# Nanobody variants against a thioredoxin-like protein

The target was a thiol-disulfide isomerase/thioredoxin-like protein from Ignavibacteriota.

Target sequence: MENQSIISFDEFQKFVEANPSVCFYLSTPKCNVCKILKPKVVELIGTKFPQIRFVYVDLNEAKEIAGQLSVFAVPTILIYFDSKEVIRASRNISLEMLGEQIERYYQLMFE

Starting nanobody, numbered sequentially along the chain: QVQLVESGGGLVQPGGSLRLSCAASGRTLSIASLYMMAWFRQAPGQGLEAVATIIIDDGDTHYADSVKGRFTISRDNSKNTLYLQMNSLRAEDTAVYYCAWKENVDFIDAYWGQGTLVTVSS

Computed backbone of the complex, before any changes:
């Protein structure tokens, strides 16, 4: 699906409320580590957790979101189920561990 | 190299108050030019929890639900210092408290302090 342009915290909250599950990828265009990790997260979500909506957030455009969610590192991955943040991963992110954490919530909500 | 130093932690009884301070040692960053600053805490066996955040350019603040109405983040640009006023302290506020200074949204991480221990106990 196409990227959503989520800039304000109000837009963020409305998006969370409208979707049963969301994976937010919080990044900036200058973050090389973020560019390397993003396609791997997209693949993980798309292949194992297809009902999770993936959303890229550019923190250069969405500075209010960074502050309201206290996001002090990039990349940061926030995963919401039923309008609640249930997973927050940043810095040295293990995709294996992330996948295991997501699966617990995914099974409860969709299976 | 910027090193943040927290102070003001200690032992306090439930219902008591403490004020934490955070300042830089070594190379000085002006807090007036930062993107944002925050206090985080980590209780034993727990992950890192954001407690209070301030966005510098507009002064907006955000607090964890567990501390709303009891804690206040503030800054004093003339002293180049970040503060956390903690009132009505509870046993569950016991943690190591860390300050974080985010200089620029594009940086991978913030500057972090070494932490100051707050113990709330009878």
């Amino acid at each position: 699906m196409e990227n959503q342009s989520i800039i304000s915290f109000d837009e963020f909250q409305k998006f969370v409320e409208a979707n049963p599950s969301v994976c937010f990828y919080l990044s900036t265009p200058k973050c090389n580590v973020c560019k390397i990790l993003k396609p791997k997260v997209v693949e993980l979500i798309g292949t194992k957790f297809p009902q999770i909506r993936f959303v890229y957030v550019d923190l250069n455009e969405a500075k209010e979101i960074a502050g309201q969610l206290s996001v002090f590192a990039v990349p940061t991955i926030l995963i919401y189920f039923d309008s609640k943040e249930v997973i927050r991963a940043s810095r040295n992110i293990s995709l294996e561990m992330l996948g295991e954490q997501i699966e617990r919530y995914y099974q409860l909500m969709f299976e | 190299q910027v090193q943040l130093v927290e102070s003001g932690g200690g032992l306090v009884q439930p219902g008591g108050s403490l004020r934490l301070s955070c300042a830089a040692s070594g190379r000085t960053l002006s807090i007036a030019s930062l993107y944002m600053m925050a206090w985080f805490r980590q209780a034993p066996g727990q992950g890192l929890e954001a407690v209070a955040t301030i966005i510098i350019d507009d002064g907006d603040t955000h607090y964890a639900d567990s501390v709303k109405g009891r804690f206040t983040i503030s800054r004093d640009n003339s002293k180049n210092t970040l503060y956390l006023q903690m009132n009505s302290l509870r046993a569950e506020d016991t943690a190591v408290y860390y300050c974080a200074w985010k200089e620029n949204v594009d940086f991978i991480d913030a500057y972090w302090g070494q932490g100051t221990l707050v113990t709330v106990s009878s």

All structures and effects were computed, by modelling each complex and rating its interface, rather than measured.

## 1. Thr53Arg and Asp106Arg

Binder Thr53, in CDR2, lay against target Gly67 and Phe72 and hydrogen-bonded to Ser70. Binder Asp106, in CDR3, hydrogen-bonded to target Thr28 and Asn60 and touched Lys30. Changing both to arginine brought a large predicted loss, and the starting design remained the running best. The variant could not be placed reliably on the target. Crowding at position 53 and charge repulsion at 106 were both plausible, but could not be separated.

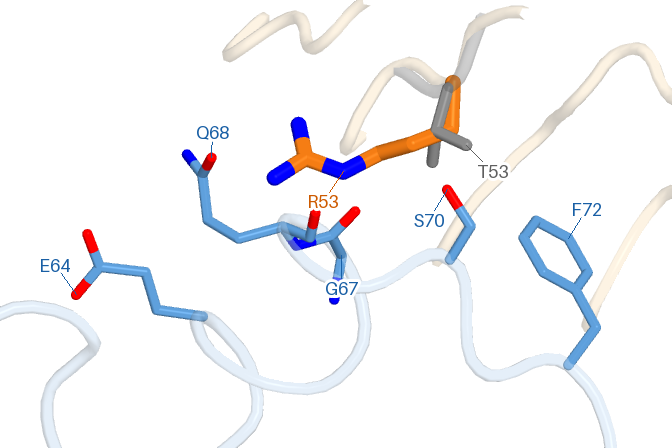
Thr53Arg laid onto the earlier pose near target Gly67, Ser70 and Phe72, with the old side chain gray, the new one orange and target residues blue. These views use one predicted model apiece and draw its polar contacts as dashes; the text counts only contacts that most of the models share.

## 2. Phe107Ala

Alanine replaced binder Phe107, a CDR3 residue that only grazed target Val74. The variant ranked higher and became the running best. Ala107 made the same marginal contact, so the contacts did not explain the gain. Shedding a large ring that contributed little may have helped the loop settle.

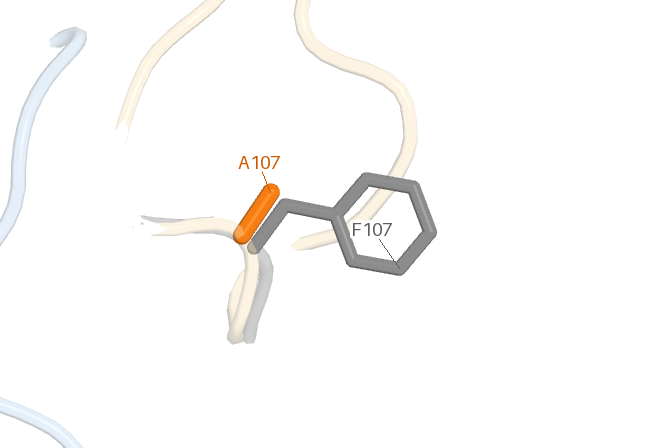
Phe107Ala, with no target residue close enough to be drawn.

## 3. Asp57Arg

In the running best, binder Asp57 in CDR2 formed a salt bridge with target Lys63. With arginine there, the modelled interaction became much weaker, and aspartate stayed. Arg57 found no consistent partner on the target. The reversal probably cost an attraction while placing a positive charge near the lysine.

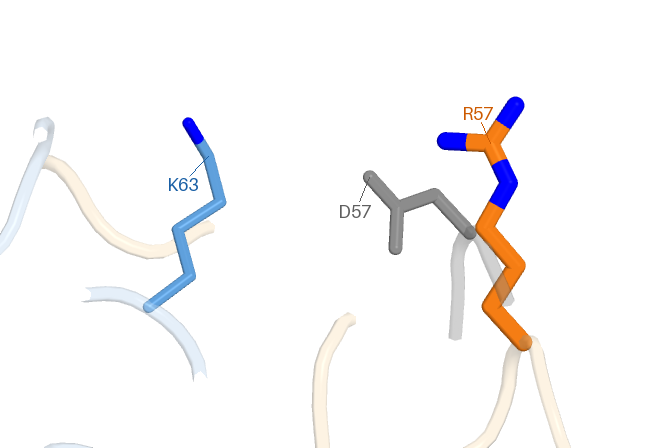
Asp57Arg, shown with target Lys63.

## 4. Ile108Glu

Binder Ile108 in CDR3, which rested against target Val33 and shared a backbone-to-backbone hydrogen bond with Val74, became glutamate. The substitution was predicted to be neutral and was not carried forward. Glu108 kept both contacts. A bond between backbones needs no particular side chain, which may explain why so different a residue was tolerated.

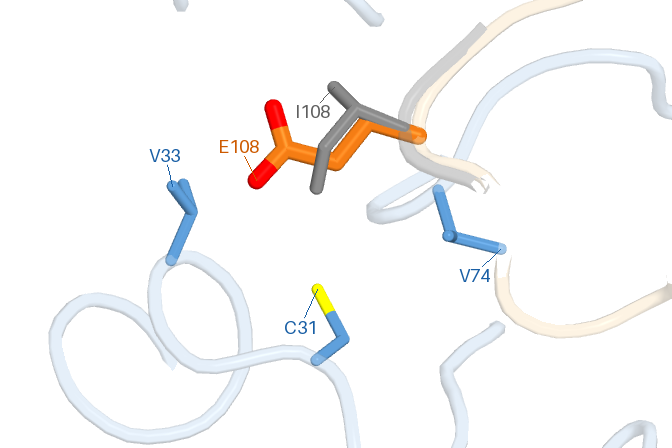
Ile108Glu beside target Cys31, Val33 and Val74.

## 5. Thr53Tyr

Tyrosine was tried in place of binder Thr53, which hydrogen-bonded to target Ser70 and touched Phe72. This variant ranked far lower than the running best and was dropped. No dependable binding arrangement emerged. Tyrosine retains a hydroxyl but holds it at the end of a large ring, probably too far out for Ser70 and with too much bulk for the site.

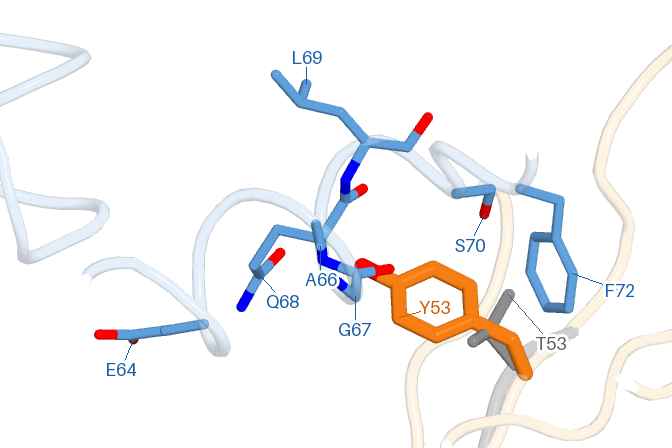
Thr53Tyr superimposed on the earlier pose, among target residues including Gly67, Ser70 and Phe72.

## 6. Ala100Asp

Binder Ala100, at the base of CDR3, was in contact with target Phe72. Substituting aspartate was predicted to be strongly deleterious, so alanine was retained. The variant's position on the target was uncertain. A carboxylate pressed against an aromatic ring would likely give up its surrounding water without gaining a polar partner.

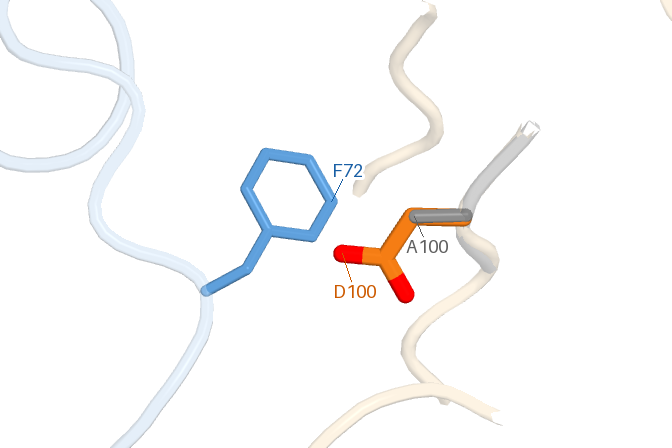
Ala100Asp laid onto the earlier pose next to target Phe72.

## 7. Met36Leu and Ile108Glu

Binder Met36 in CDR1, which touched target Ala66 and Phe72, became leucine, while binder Ile108, against target Val33 and Val74, again became glutamate. The pair ranked lower and was set aside. Both new residues kept their predecessors' contacts. Because Ile108Glu alone had been neutral, Met36Leu was the likelier cause: branched leucine may fit beside Phe72 less well than flexible methionine.

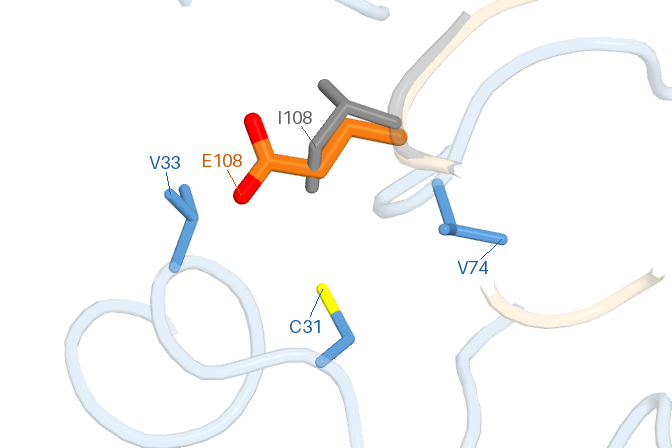
The Ile108Glu substitution of this pair, with target Cys31, Val33 and Val74.

## 8. His62Tyr and Lys102Leu

Binder His62 in CDR2 touched target Gly67 and Gln68 and hydrogen-bonded to the latter. Binder Lys102 in CDR3 lay along target Phe72 and hydrogen-bonded to its backbone. Replacing them with tyrosine and leucine, respectively, greatly weakened the modelled interaction, and neither was kept. The complex was too uncertain for contacts to be read. Either substitution could have removed a useful hydrogen bond.

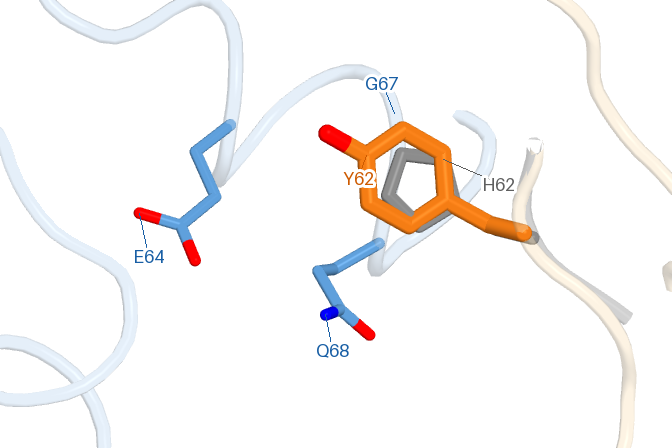
His62Tyr near target Glu64, Gly67 and Gln68.

## 9. Tyr35Lys

Lysine replaced binder Tyr35, a CDR1 residue that leaned on Lys63 in a target helix. A large predicted loss followed, leaving the running best unchanged. The variant had no reliable placement. An aromatic ring can shelter the hydrocarbon stretch of a lysine, whereas a second lysine probably offered poorer packing and a repelling charge.

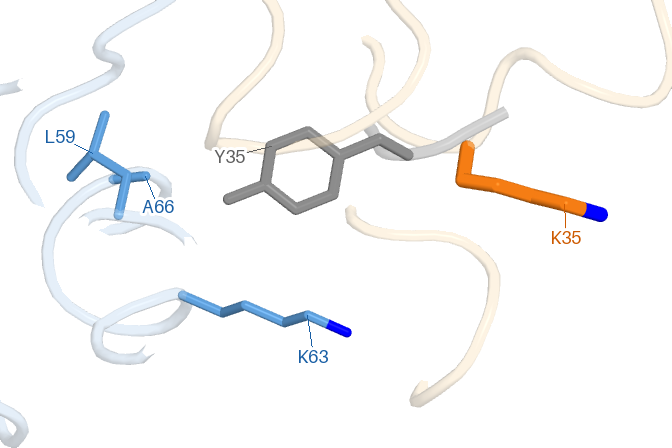
Tyr35Lys overlaid on the earlier pose, with target Leu59, Lys63 and Ala66.

## 10. Lys102Leu

This variant changed only binder Lys102, which both packed against target Phe72 and bonded to its backbone. With leucine it ranked far lower and was discarded. No trustworthy complex was obtained. Leucine supplies hydrocarbon but has no side-chain donor, suggesting that the hydrogen bond or lysine's slender reach mattered. This substitution was enough to account for the loss in variant 8, leaving the effect of His62Tyr unknown.

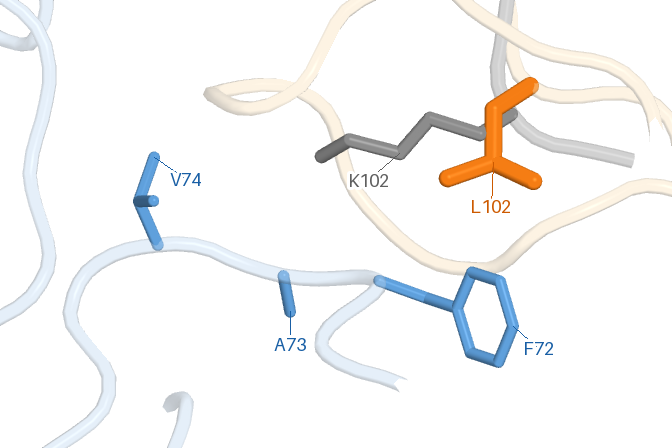
Lys102Leu with target Phe72, Ala73 and Val74.

## 11. Val105Pro

Binder Val105 in CDR3, then touching target Leu59 and Asn60, was exchanged for proline. The ranking was essentially unchanged, and valine stayed. Pro105 kept the contact with Asn60 but not Leu59, while binder Tyr35 gained a hydrogen bond to the backbone of target Leu59. These changes may have offset each other.

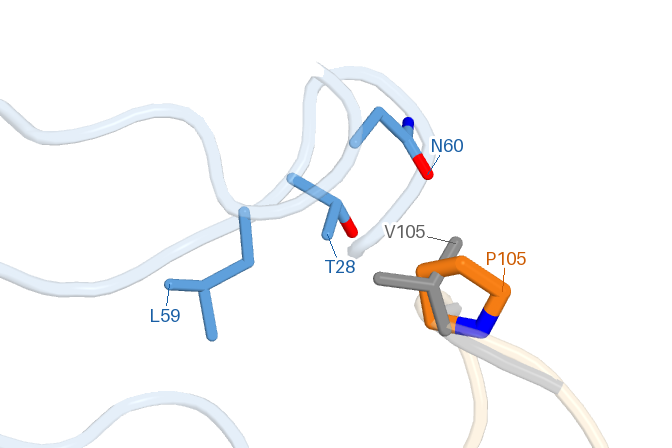
Val105Pro alongside target Thr28, Leu59 and Asn60.

## 12. Asp106Gln

Glutamine took the place of binder Asp106, which hydrogen-bonded to target Thr28 and lay against Lys30. The change was predicted to be highly deleterious and was not adopted. The model could not settle on a bound arrangement. Glutamine can also form hydrogen bonds, so the site probably favored aspartate's shorter reach, its negative charge near Lys30, or both.

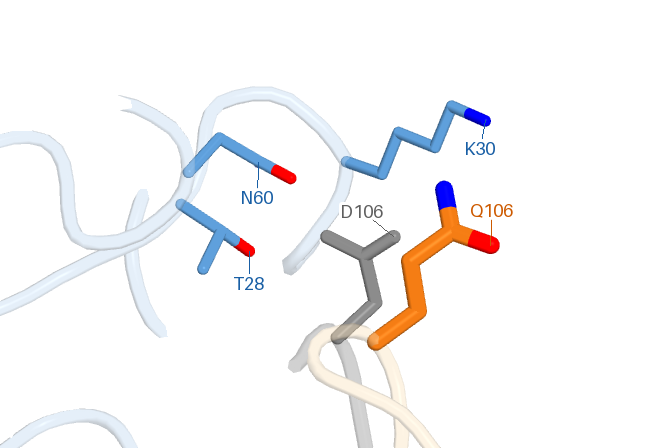
Asp106Gln laid onto the earlier pose by target Thr28, Lys30 and Asn60.

## 13. Lys102Trp

Binder Lys102, the hydrogen-bonding and packing partner of target Phe72, was next changed to tryptophan. The modelled interaction weakened sharply, so lysine remained. New contacts could not be assigned with confidence. As with leucine, hydrophobic surface apparently could not stand in for a thin, flexible chain that delivered an amino group to the target backbone.

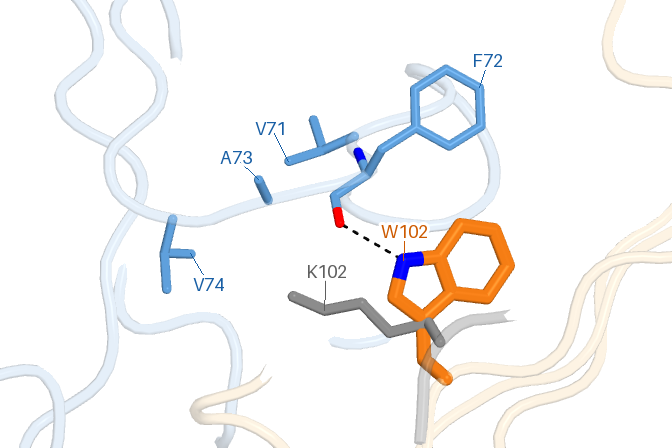
Lys102Trp with target Val71, Phe72, Ala73 and Val74.

## 14. Asp58Ser

Binder Asp58 in CDR2 had no persistent contact with the target. Replacing it with serine produced a predicted gain, and this variant, which also carried Phe107Ala, became the running best. Ser58 had no regular target partner either, so direct contacts offered no explanation. Removing a charge from a loop that also held binder Asp57 and Asp60 may have eased internal repulsion.

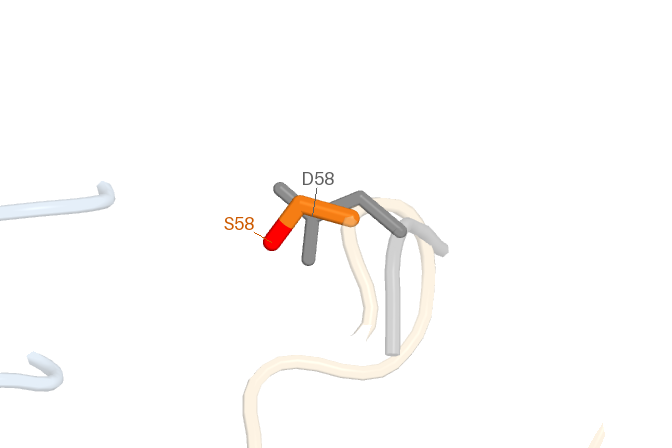
Asp58Ser, with no target residue within drawing distance.

## 15. Ala100Val

Valine was substituted for binder Ala100, whose methyl group met target Phe72. The variant fell far below the running best in the ranking and was dropped. Val100 still touched Phe72, so keeping a contact did not guarantee a good fit. Since both charged aspartate and nonpolar valine fared badly, limited room was the simplest shared explanation.

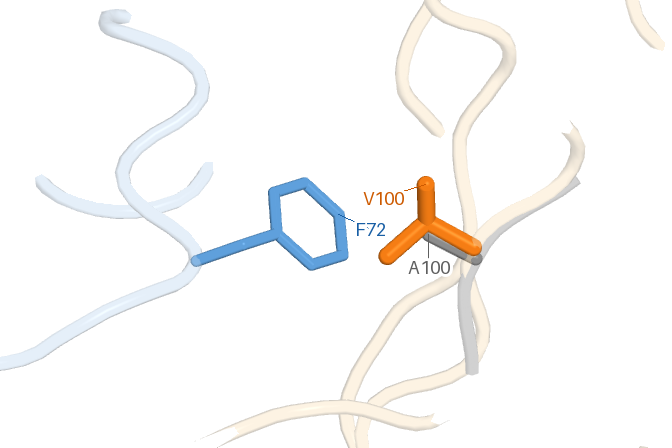
Ala100Val next to target Phe72.

## 16. Thr61Gln and His62Thr

Two CDR2 neighbors changed together. Binder Thr61, which only brushed target Gln68, became glutamine, and binder His62, which lay against Gln68 and hydrogen-bonded to its side chain and backbone, became threonine. The pair was predicted to be beneficial, and both substitutions entered the running best. Gln61 made no lasting target contact, while Thr62 kept the packing and the side-chain bond but lacked the backbone bond. A compact polar residue may have suited the helix better, although neither substitution was tested alone.

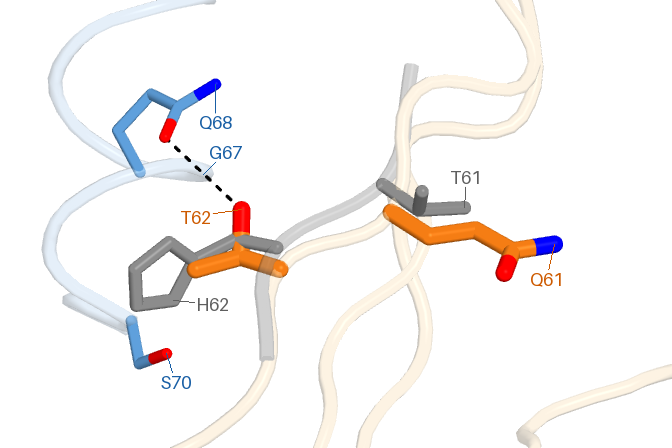
His62Thr and Thr61Gln near target Gly67, Gln68 and Ser70.

## 17. Ala107Glu and Ile108Phe

In CDR3, binder Ala107, in faint contact with target Val74, became glutamate. Binder Ile108, then touching target Cys31 and bonded backbone to backbone with Val74, became phenylalanine. The result was a large predicted loss, and the running best stood.

Glu107 had no stable target contact. Phe108 preserved the backbone bond but rested on Val74 instead of Cys31. Elsewhere, binder Thr53 lost contact with target Gly67, and binder Asp106 with target Lys30. This suggested a wider shift in how the nanobody sat, which either substitution could have caused.

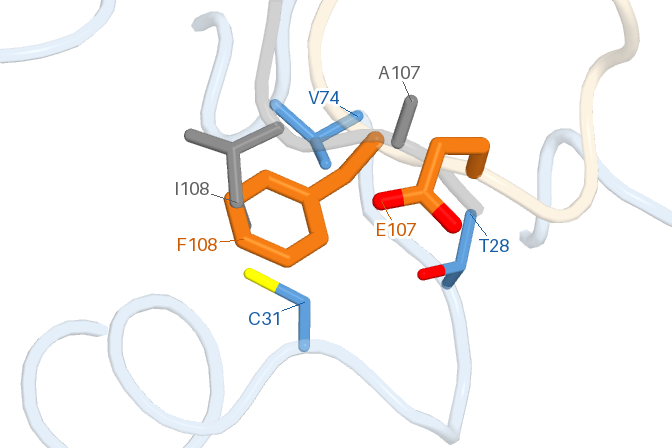
Ile108Phe and Ala107Glu with target Thr28, Cys31 and Val74.

## 18. Ile55Tyr and Asp106Leu

Tyrosine replaced binder Ile55, which sat against target Gly67 from CDR2, and leucine replaced binder Asp106, which bonded to target Thr28 and Asn60 and touched Lys30. The variant ranked much lower and was not kept. Its binding geometry was unresolved. Leucine cannot make aspartate's side-chain hydrogen bonds, and the loss agreed with the other variants at position 106, but tyrosine's bulk may also have contributed.

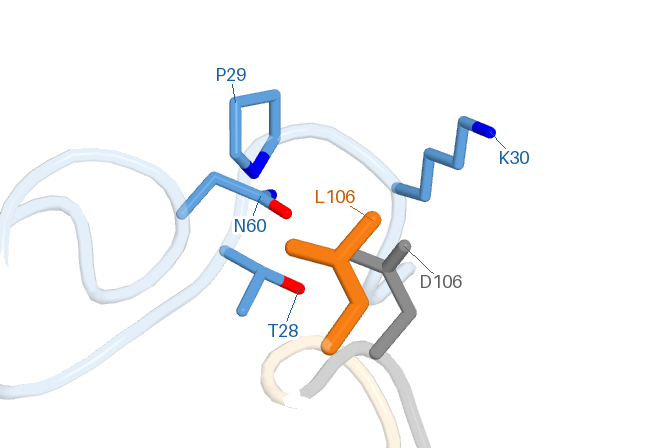
Asp106Leu superimposed on the earlier pose, with target Thr28, Pro29, Lys30 and Asn60.

## The final design

Variant 16 was the best overall, carrying Asp58Ser, Thr61Gln, His62Thr and Phe107Ala. It ranked far higher than the starting design, and its interface was predicted with moderate confidence.

Final sequence: QVQLVESGGGLVQPGGSLRLSCAASGRTLSIASLYMMAWFRQAPGQGLEAVATIIIDSGDQTYADSVKGRFTISRDNSKNTLYLQMNSLRAEDTAVYYCAWKENVDAIDAYWGQGTLVTVSS

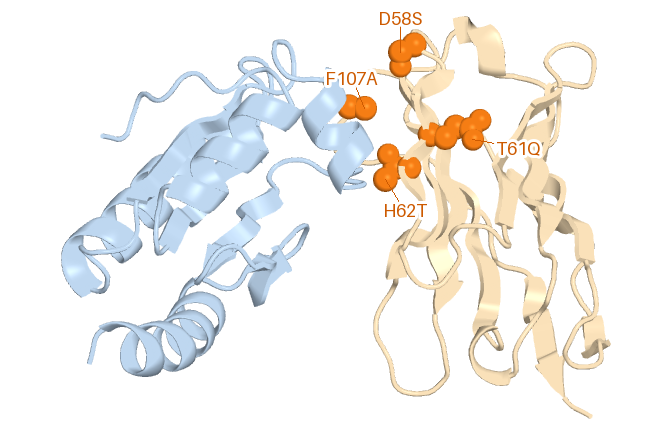
The whole final complex, with the target pale blue, the binder pale orange and the side chains that differ from the start as orange spheres.

## What this target wants from a binder

The predictions favored a close fit around target Phe72, supplied by binder Met36, Ala38, Phe40, Thr53, Ala100, Lys102 and Ala110. They preferred a very small side chain at 100, a small hydroxyl-bearing one at 53 that reached target Ser70, and a lysine at 102 that bonded to the Phe72 backbone. Flexible methionine was probably preferable to leucine at 36. Positions 38, 40 and 110 were never varied.

Around that core, the predictions favored binder Asp106 facing target Thr28, Lys30 and Asn60, along with aromatic Tyr35 and acidic Asp57 on the binder near target Lys63, although the Asp57 salt bridge did not appear in every model. Binder position 108 contributed a backbone bond to target Val74 and accepted glutamate, while 105 accepted proline. The salt bridge from binder Asp109 to target Arg91 went untested, as did a possible repulsion between binder Asp60 and target Glu64 in the final model.

The predicted gains came from outside the Phe72 pocket: alanine at 107, serine at 58, and glutamine and threonine together at 61 and 62. The predictions argued against added bulk at 53 or 100, hydrophobic replacements for Lys102, positive charge at 35 or 57, and giving up the aspartate at 106.